Substitutions in a minibinder against a CdvA-like protein

The target was the CdvA-like coiled-coil domain-containing protein from unclassified Theionarchaea.

Target sequence: MPQKLRLLERLELIVPGFKGYKEKELRREQDKALRMRLVKALEGLKYDIVGMEEEHPDDLKKVKNLEALMGKVQKLEDKIEHADYGYAGFFDLIHIDEDKLDEIYSHDLKMFDLIEHVKGEEELEVLKTKIRELEEEWDKREEICMS

Starting binder sequence: SLFREAVEAAAARVVRHGLEFFGDNDPEKLRERFKKVLDRLKARIEAEIAQLRAEGGDNAAEIARLEAELRYIDENGDRIFLEALLDALANQ

All structures here were computed, so every effect on binding is a prediction and not a measurement.

Trial 1 made R13I in the binder's first helix. Arg13 had formed a salt bridge with target Glu53, hydrogen-bonded to the Pro57 backbone and lain against Val63 and Glu67. Swapping in isoleucine was predicted to leave a far weaker binder. The variant could not be placed reliably on the target, probably because a short hydrocarbon side chain lacks arginine's reach and charge.

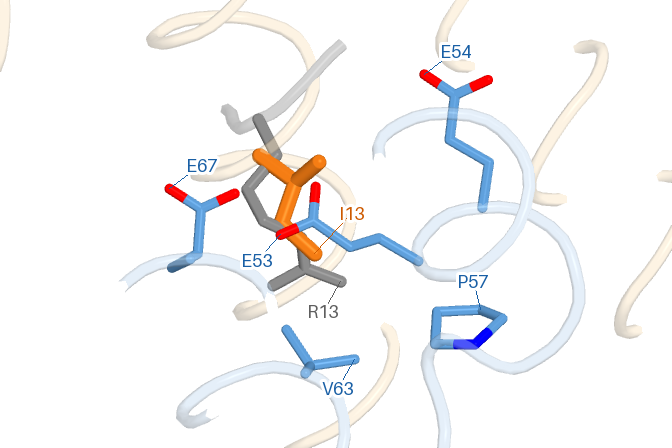
R13I, with the old side chain in gray, the new one in orange, and target Glu53, Pro57, Val63 and Glu67 in blue. Dashes in these pictures mark polar contacts in a single prediction; a bond that most other predictions lack is treated as absent in the text.

Trial 2 made F22Y in the first helix, where Phe22 had touched target Lys46, Tyr47 and Val50. Following the substitution, predicted binding was essentially unaltered, and Phe22 stayed. Tyr22 touched only Tyr47, and binder Arg13 lost its hydrogen bond to target Pro57. An aromatic ring against Tyr47 may have been enough here.

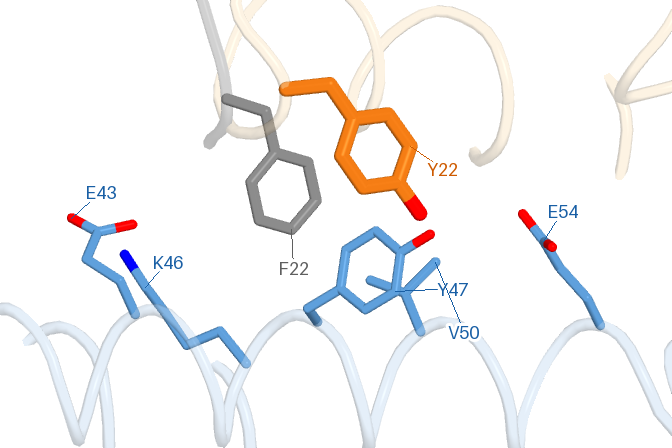
F22Y beside target Lys46, Tyr47 and Val50.

Trial 3 made V37R in the second helix, where Val37 had rested against target Glu54 and Pro57. The variant was predicted to associate far less readily than the best design so far. No dependable bound arrangement emerged. Despite the nearby glutamate, arginine was probably too large for the space that valine filled.

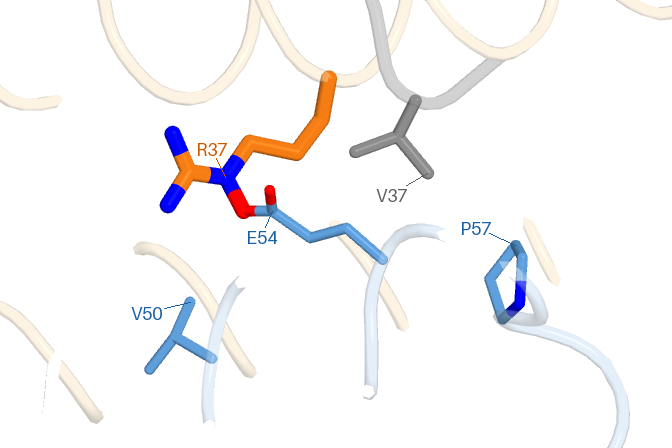
V37R with target Val50, Glu54 and Pro57.

Trial 4 made F21L in the first helix, replacing a ring that had contacted target Met70 and Gln74. The computed call was that binding was sharply up, and this became the best design so far. Leu21 kept the Met70 contact, and binder His17 now reached Met70 too. Binder Arg13 lost its hydrogen bond to target Pro57, Phe22 left target Lys46, and Arg33 lost its packing against target Glu54. The smaller leucine may have let the helix settle more comfortably.

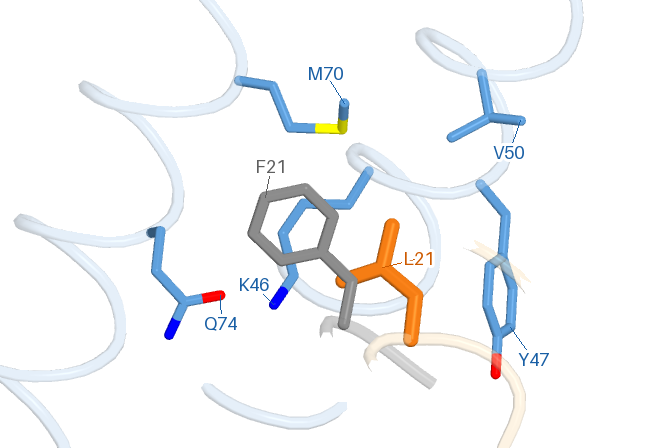
F21L among target Lys46, Val50, Met70 and Gln74.

Trial 5 made H17M in the first helix of the design carrying F21L. His17 had touched target Val50 and Met70 and hydrogen-bonded to Glu67. The expected effect on affinity was strongly detrimental. Met17 retained only Val50, and binder Arg44 lost contact with target His56. A long nonpolar chain seemed a poor match for a site bordered by glutamates.

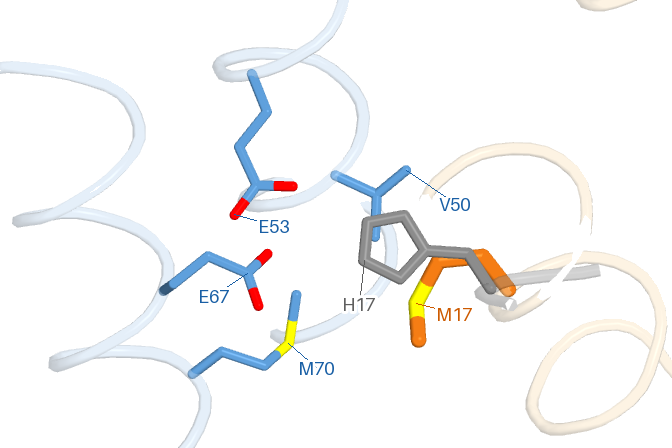
H17M with target Val50, Glu53, Glu67 and Met70.

Trial 6 made R44Q in the second helix. Arg44 had hydrogen-bonded to the backbone of target Glu55, touched His56 and formed a salt bridge with Asp58. Against the best design so far, the predicted binding outcome was a loss. Gln44 kept only the backbone bond, although binder Arg13 regained its bond to target Pro57. This acidic stretch of the target probably favored a positive partner.

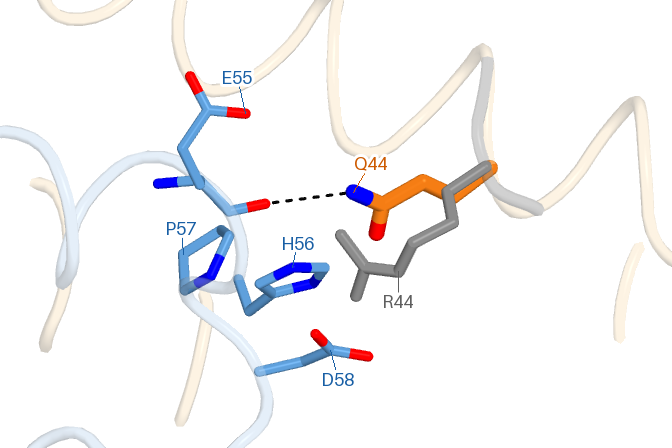
R44Q alongside target Glu55, His56, Pro57 and Asp58.

Trial 7 made V37H, again replacing the valine that sat against target Glu54 and Pro57. Swapping in histidine gave a much weaker binder in the prediction. As with arginine, no reliable placement was found, suggesting that this spot at the end of a target helix could not accept a larger, polar side chain.

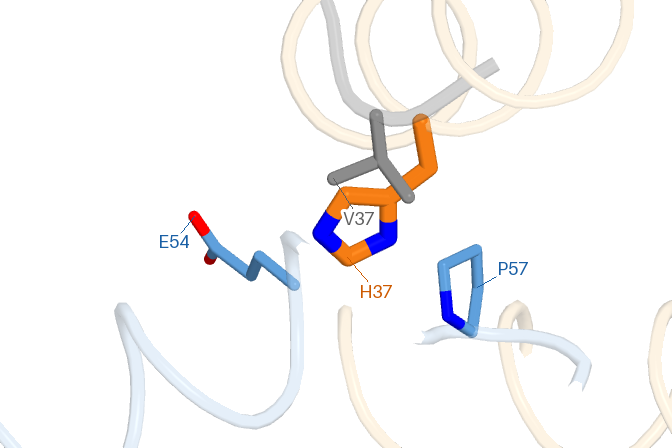
V37H next to target Glu54 and Pro57.

Trial 8 made H17N, replacing the histidine that touched target Val50 and Met70 and hydrogen-bonded to Glu67. Following the substitution, modelled binding was enhanced, and the design carrying F21L and H17N became the best so far. Asn17 touched only Val50, while binder Arg44 moved its salt bridge from target Asp58 to Glu55. Methionine had also kept only Val50, so that contact did not explain the gain. A compact, neutral, polar side chain may simply have fitted better.

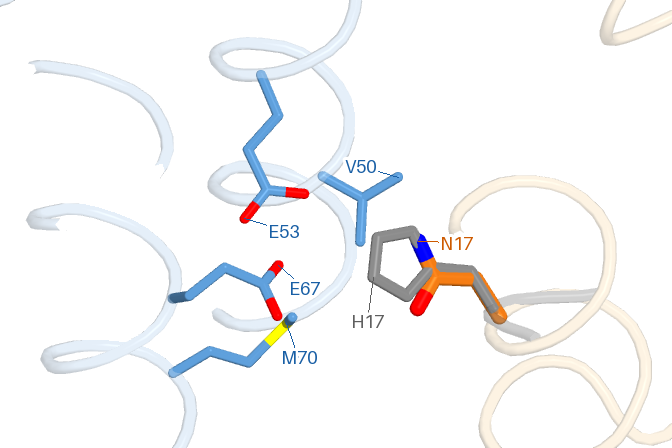
H17N near target Val50, Glu53, Glu67 and Met70.

Trial 9 made R40K in the second helix, where Arg40 had formed a salt bridge with target Glu54. The variant was expected to associate about as readily as the best design so far, and was not carried forward. Lys40 lay against target Glu55 and paired with its charge, while binder Arg44 switched back to target Asp58. The neighboring acidic residues apparently offered interchangeable partners.

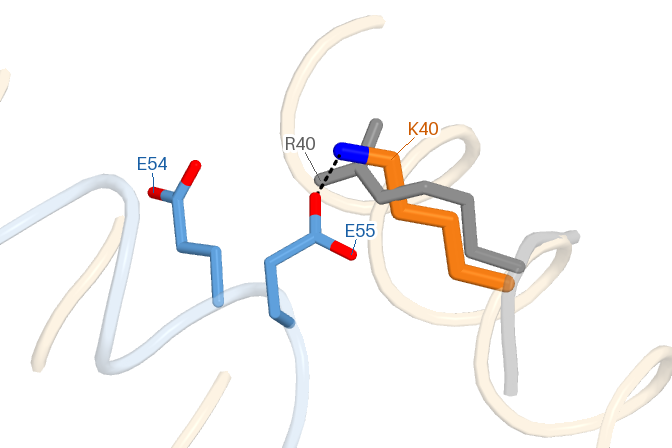
R40K with target Glu54 and Glu55.

Trial 10 made L89V in the third helix, where Leu89 had no persistent contact with the target. The computed call was that binding was roughly flat, and Leu89 stayed. Val89 made no lasting contact either, which probably explained the indifference. Binder Arg44 again traded target Glu55 for Asp58, so that exchange seemed to say little about a design's quality.

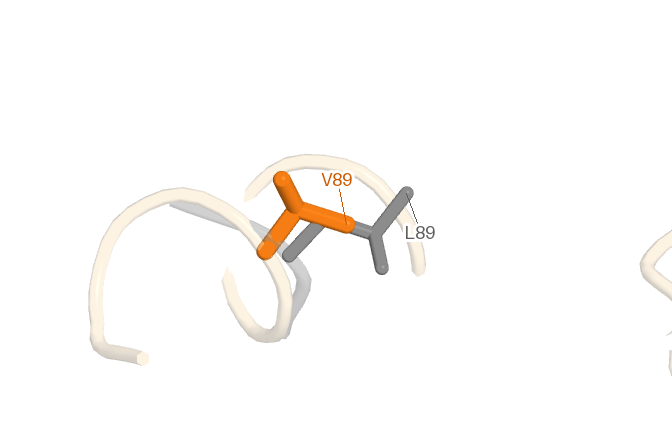
L89V, with no target residue near enough to be drawn.

Trial 11 made N17K in the first helix, where Asn17 had rested on target Val50. The predicted effect on affinity was detrimental. Lys17 kept Val50 and added a salt bridge with target Glu67, and binder Arg44 shifted to target Asp58. The new charge pair may not have repaid the cost of confining a long side chain and partly removing it from water.

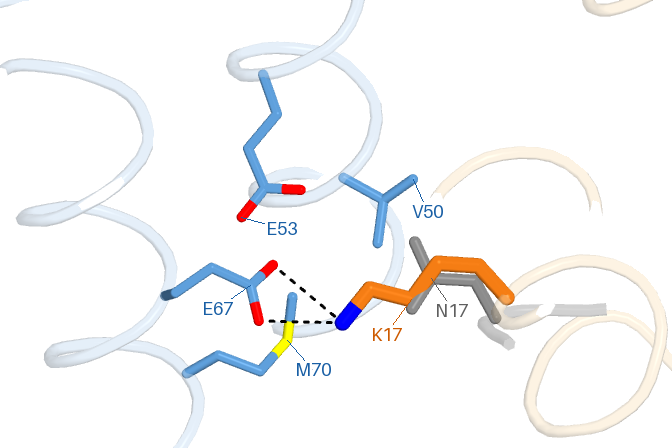
N17K beside target Val50, Glu53, Glu67 and Met70.

Trial 12 made L21F, restoring the starting residue. In the best design so far, Leu21 now lay against target Lys46. With that design as the comparison, the modelled binding outcome was a loss. Phe21 only grazed Lys46, and binder Arg44 moved to target Asp58. Leucine was thus preferred with either histidine or asparagine at binder position 17, perhaps because it fitted better than a flat, rigid ring.

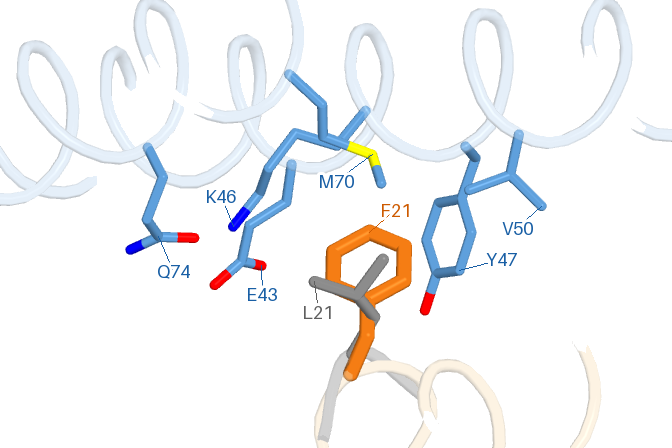
L21F among target Lys46, Tyr47, Val50, Met70 and Gln74.

Trial 13 made R44E in the second helix. Arg44 had held target Glu55 through a salt bridge and a backbone hydrogen bond, and had touched His56. Swapping in glutamate was predicted to weaken the binder. Glu44 hydrogen-bonded to His56 but sat close to the negative charge of target Asp58. Together with the glutamine result, this pointed to a preference for positive charge.

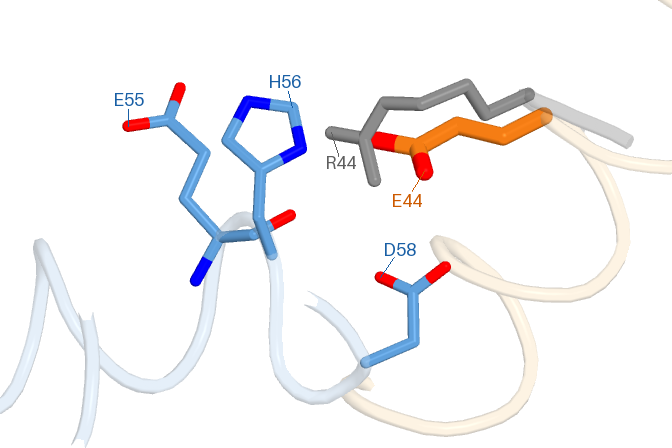
R44E with target Glu55, His56 and Asp58.

Trial 14 made R13N in the first helix, where Arg13 by now had steady contact only with target Val63. Following the substitution, computed binding was greatly reduced. Asn13 merely brushed target Glu53, Val63 and Glu67, while binder Arg44 left target His56 and exchanged its Glu55 salt bridge for one with Asp58. Arginine's length and its charge near the glutamates probably mattered more than its sparse contacts implied.

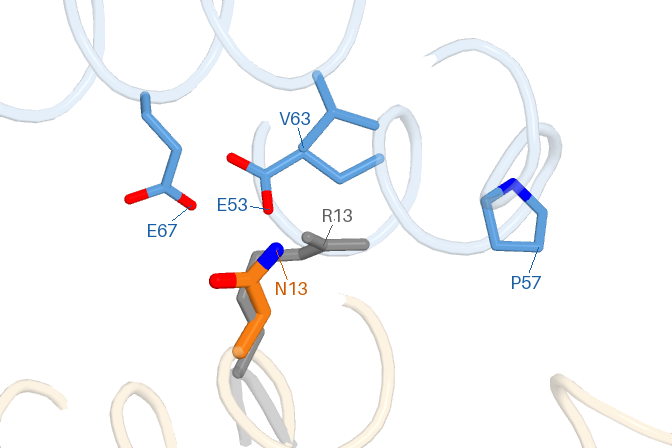
R13N near target Glu53, Pro57, Val63 and Glu67.

Trial 15 made L21Y, replacing the first-helix leucine that touched target Lys46. The variant was predicted to associate much less readily than the best design so far. Tyr21 lay against target Met70 and Gln74 instead, and binder Arg44 lost its salt bridge with target Glu55. The ring had the same partners as the starting phenylalanine and may have shared its poorer fit.

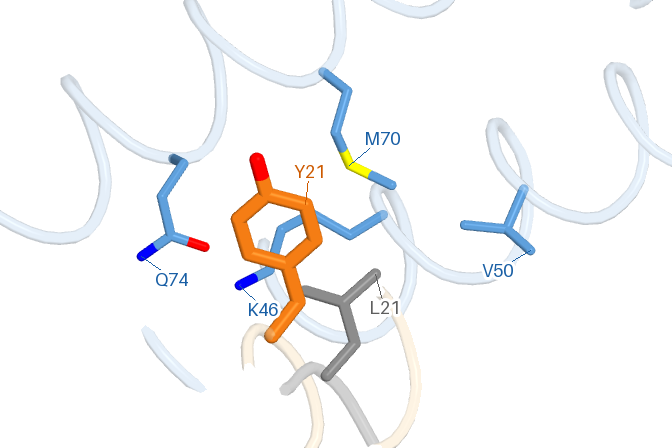
L21Y with target Lys46, Val50, Met70 and Gln74.

Trial 16 made L21W at the same leucine beside target Lys46. The computed call was that binding was steeply down. Trp21 reached target Lys46, Met70 and Gln74, and binder Arg44 switched to target Asp58. Touching more of the target did not help, possibly because a bulky aromatic group kept the helix from seating well.

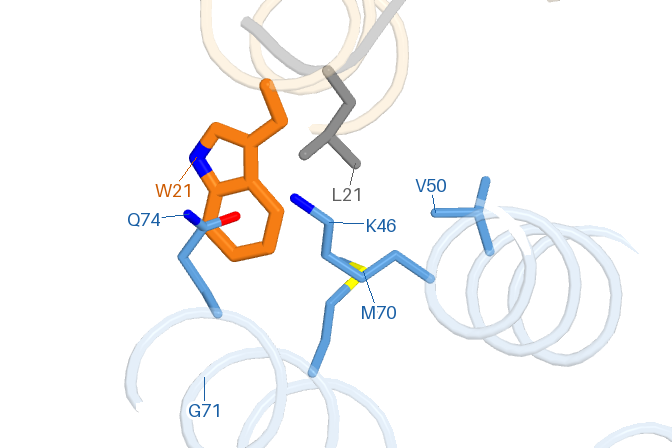
L21W beside target Lys46, Val50, Met70, Gly71 and Gln74.

Trial 17 made L41H in the second helix, where Leu41 had leaned on Asp58 in a target loop. The expected effect on affinity was detrimental. His41 touched target Pro57 as well as Asp58, so the contacts did not account for the decline. Partly burying a polar ring without a hydrogen-bond partner was one possible cost.

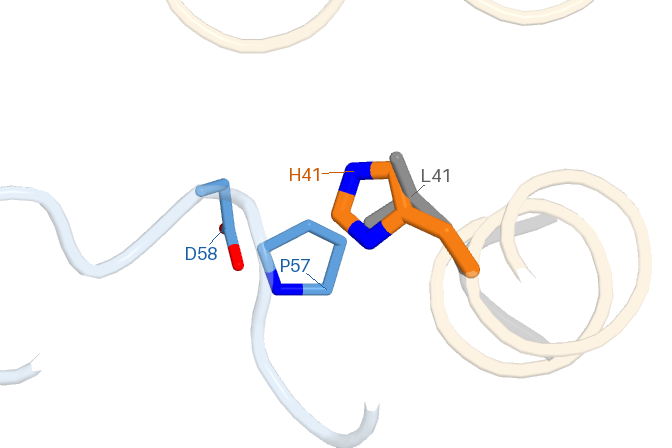
L41H next to target Pro57 and Asp58.

Trial 18 made R13E, replacing the first-helix arginine that lay against target Val63. Relative to the best design so far, the predicted binding outcome was a large loss. The binder took up a different position, in which its Glu13 formed a salt bridge with target Arg10 and touched target Leu13. Repulsion from target Glu53 and Glu67 may have disfavored the original site.

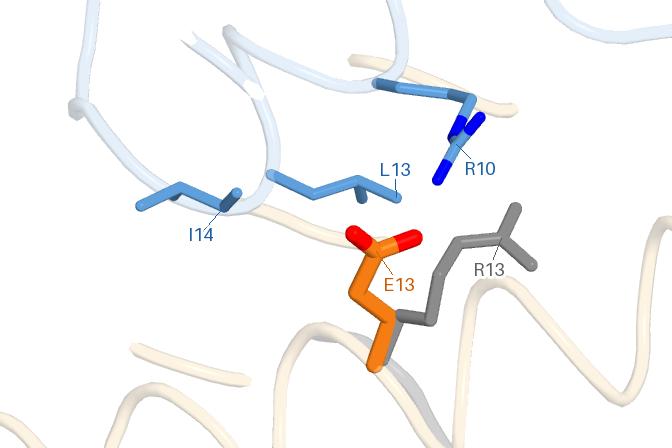
R13E with target Arg10, Leu13 and Ile14, the old binder overlaid on the new pose.

The best design overall carried F21L and H17N. It was predicted to bind far better than the starting design, and its interface was modelled with confidence.

Final binder sequence: SLFREAVEAAAARVVRNGLELFGDNDPEKLRERFKKVLDRLKARIEAEIAQLRAEGGDNAAEIARLEAELRYIDENGDRIFLEALLDALANQ

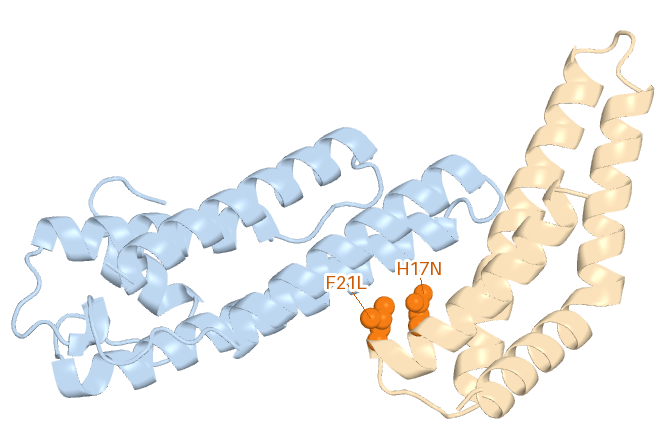
The final complex, with the target in pale blue, the binder in pale orange and the side chains changed by H17N and F21L as orange spheres.

The predictions favored a binder that set its first two helices against the target's helical surface from Lys46 to Glu55, the loop from His56 to Asp58, and the following helix as far as Met70. On the binder's first helix, they favored a long, positive arginine at position 13, a small polar asparagine at 17 against target Val50, leucine at 21, and either phenylalanine or tyrosine at 22 against target Tyr47. On the second helix, they favored a compact valine at 37 against target Glu54 and Pro57, leucine over histidine at 41, and positive residues facing the acidic patch: arginine or lysine at 40 and arginine at 44. Binder Arg16 and Arg33 paired with target Glu67 and Glu54, respectively, and binder Ala6 touched target Asp58 and Leu60, but these positions were not varied.

The changes to avoid in the binder, according to the predictions, were a short or negative residue at 13, long chains at 17, aromatic rings at 21, large polar residues at 37 and loss of the positive charge at 44. Side-chain size and a match to the target's negative charge appeared to be better guides than added contacts.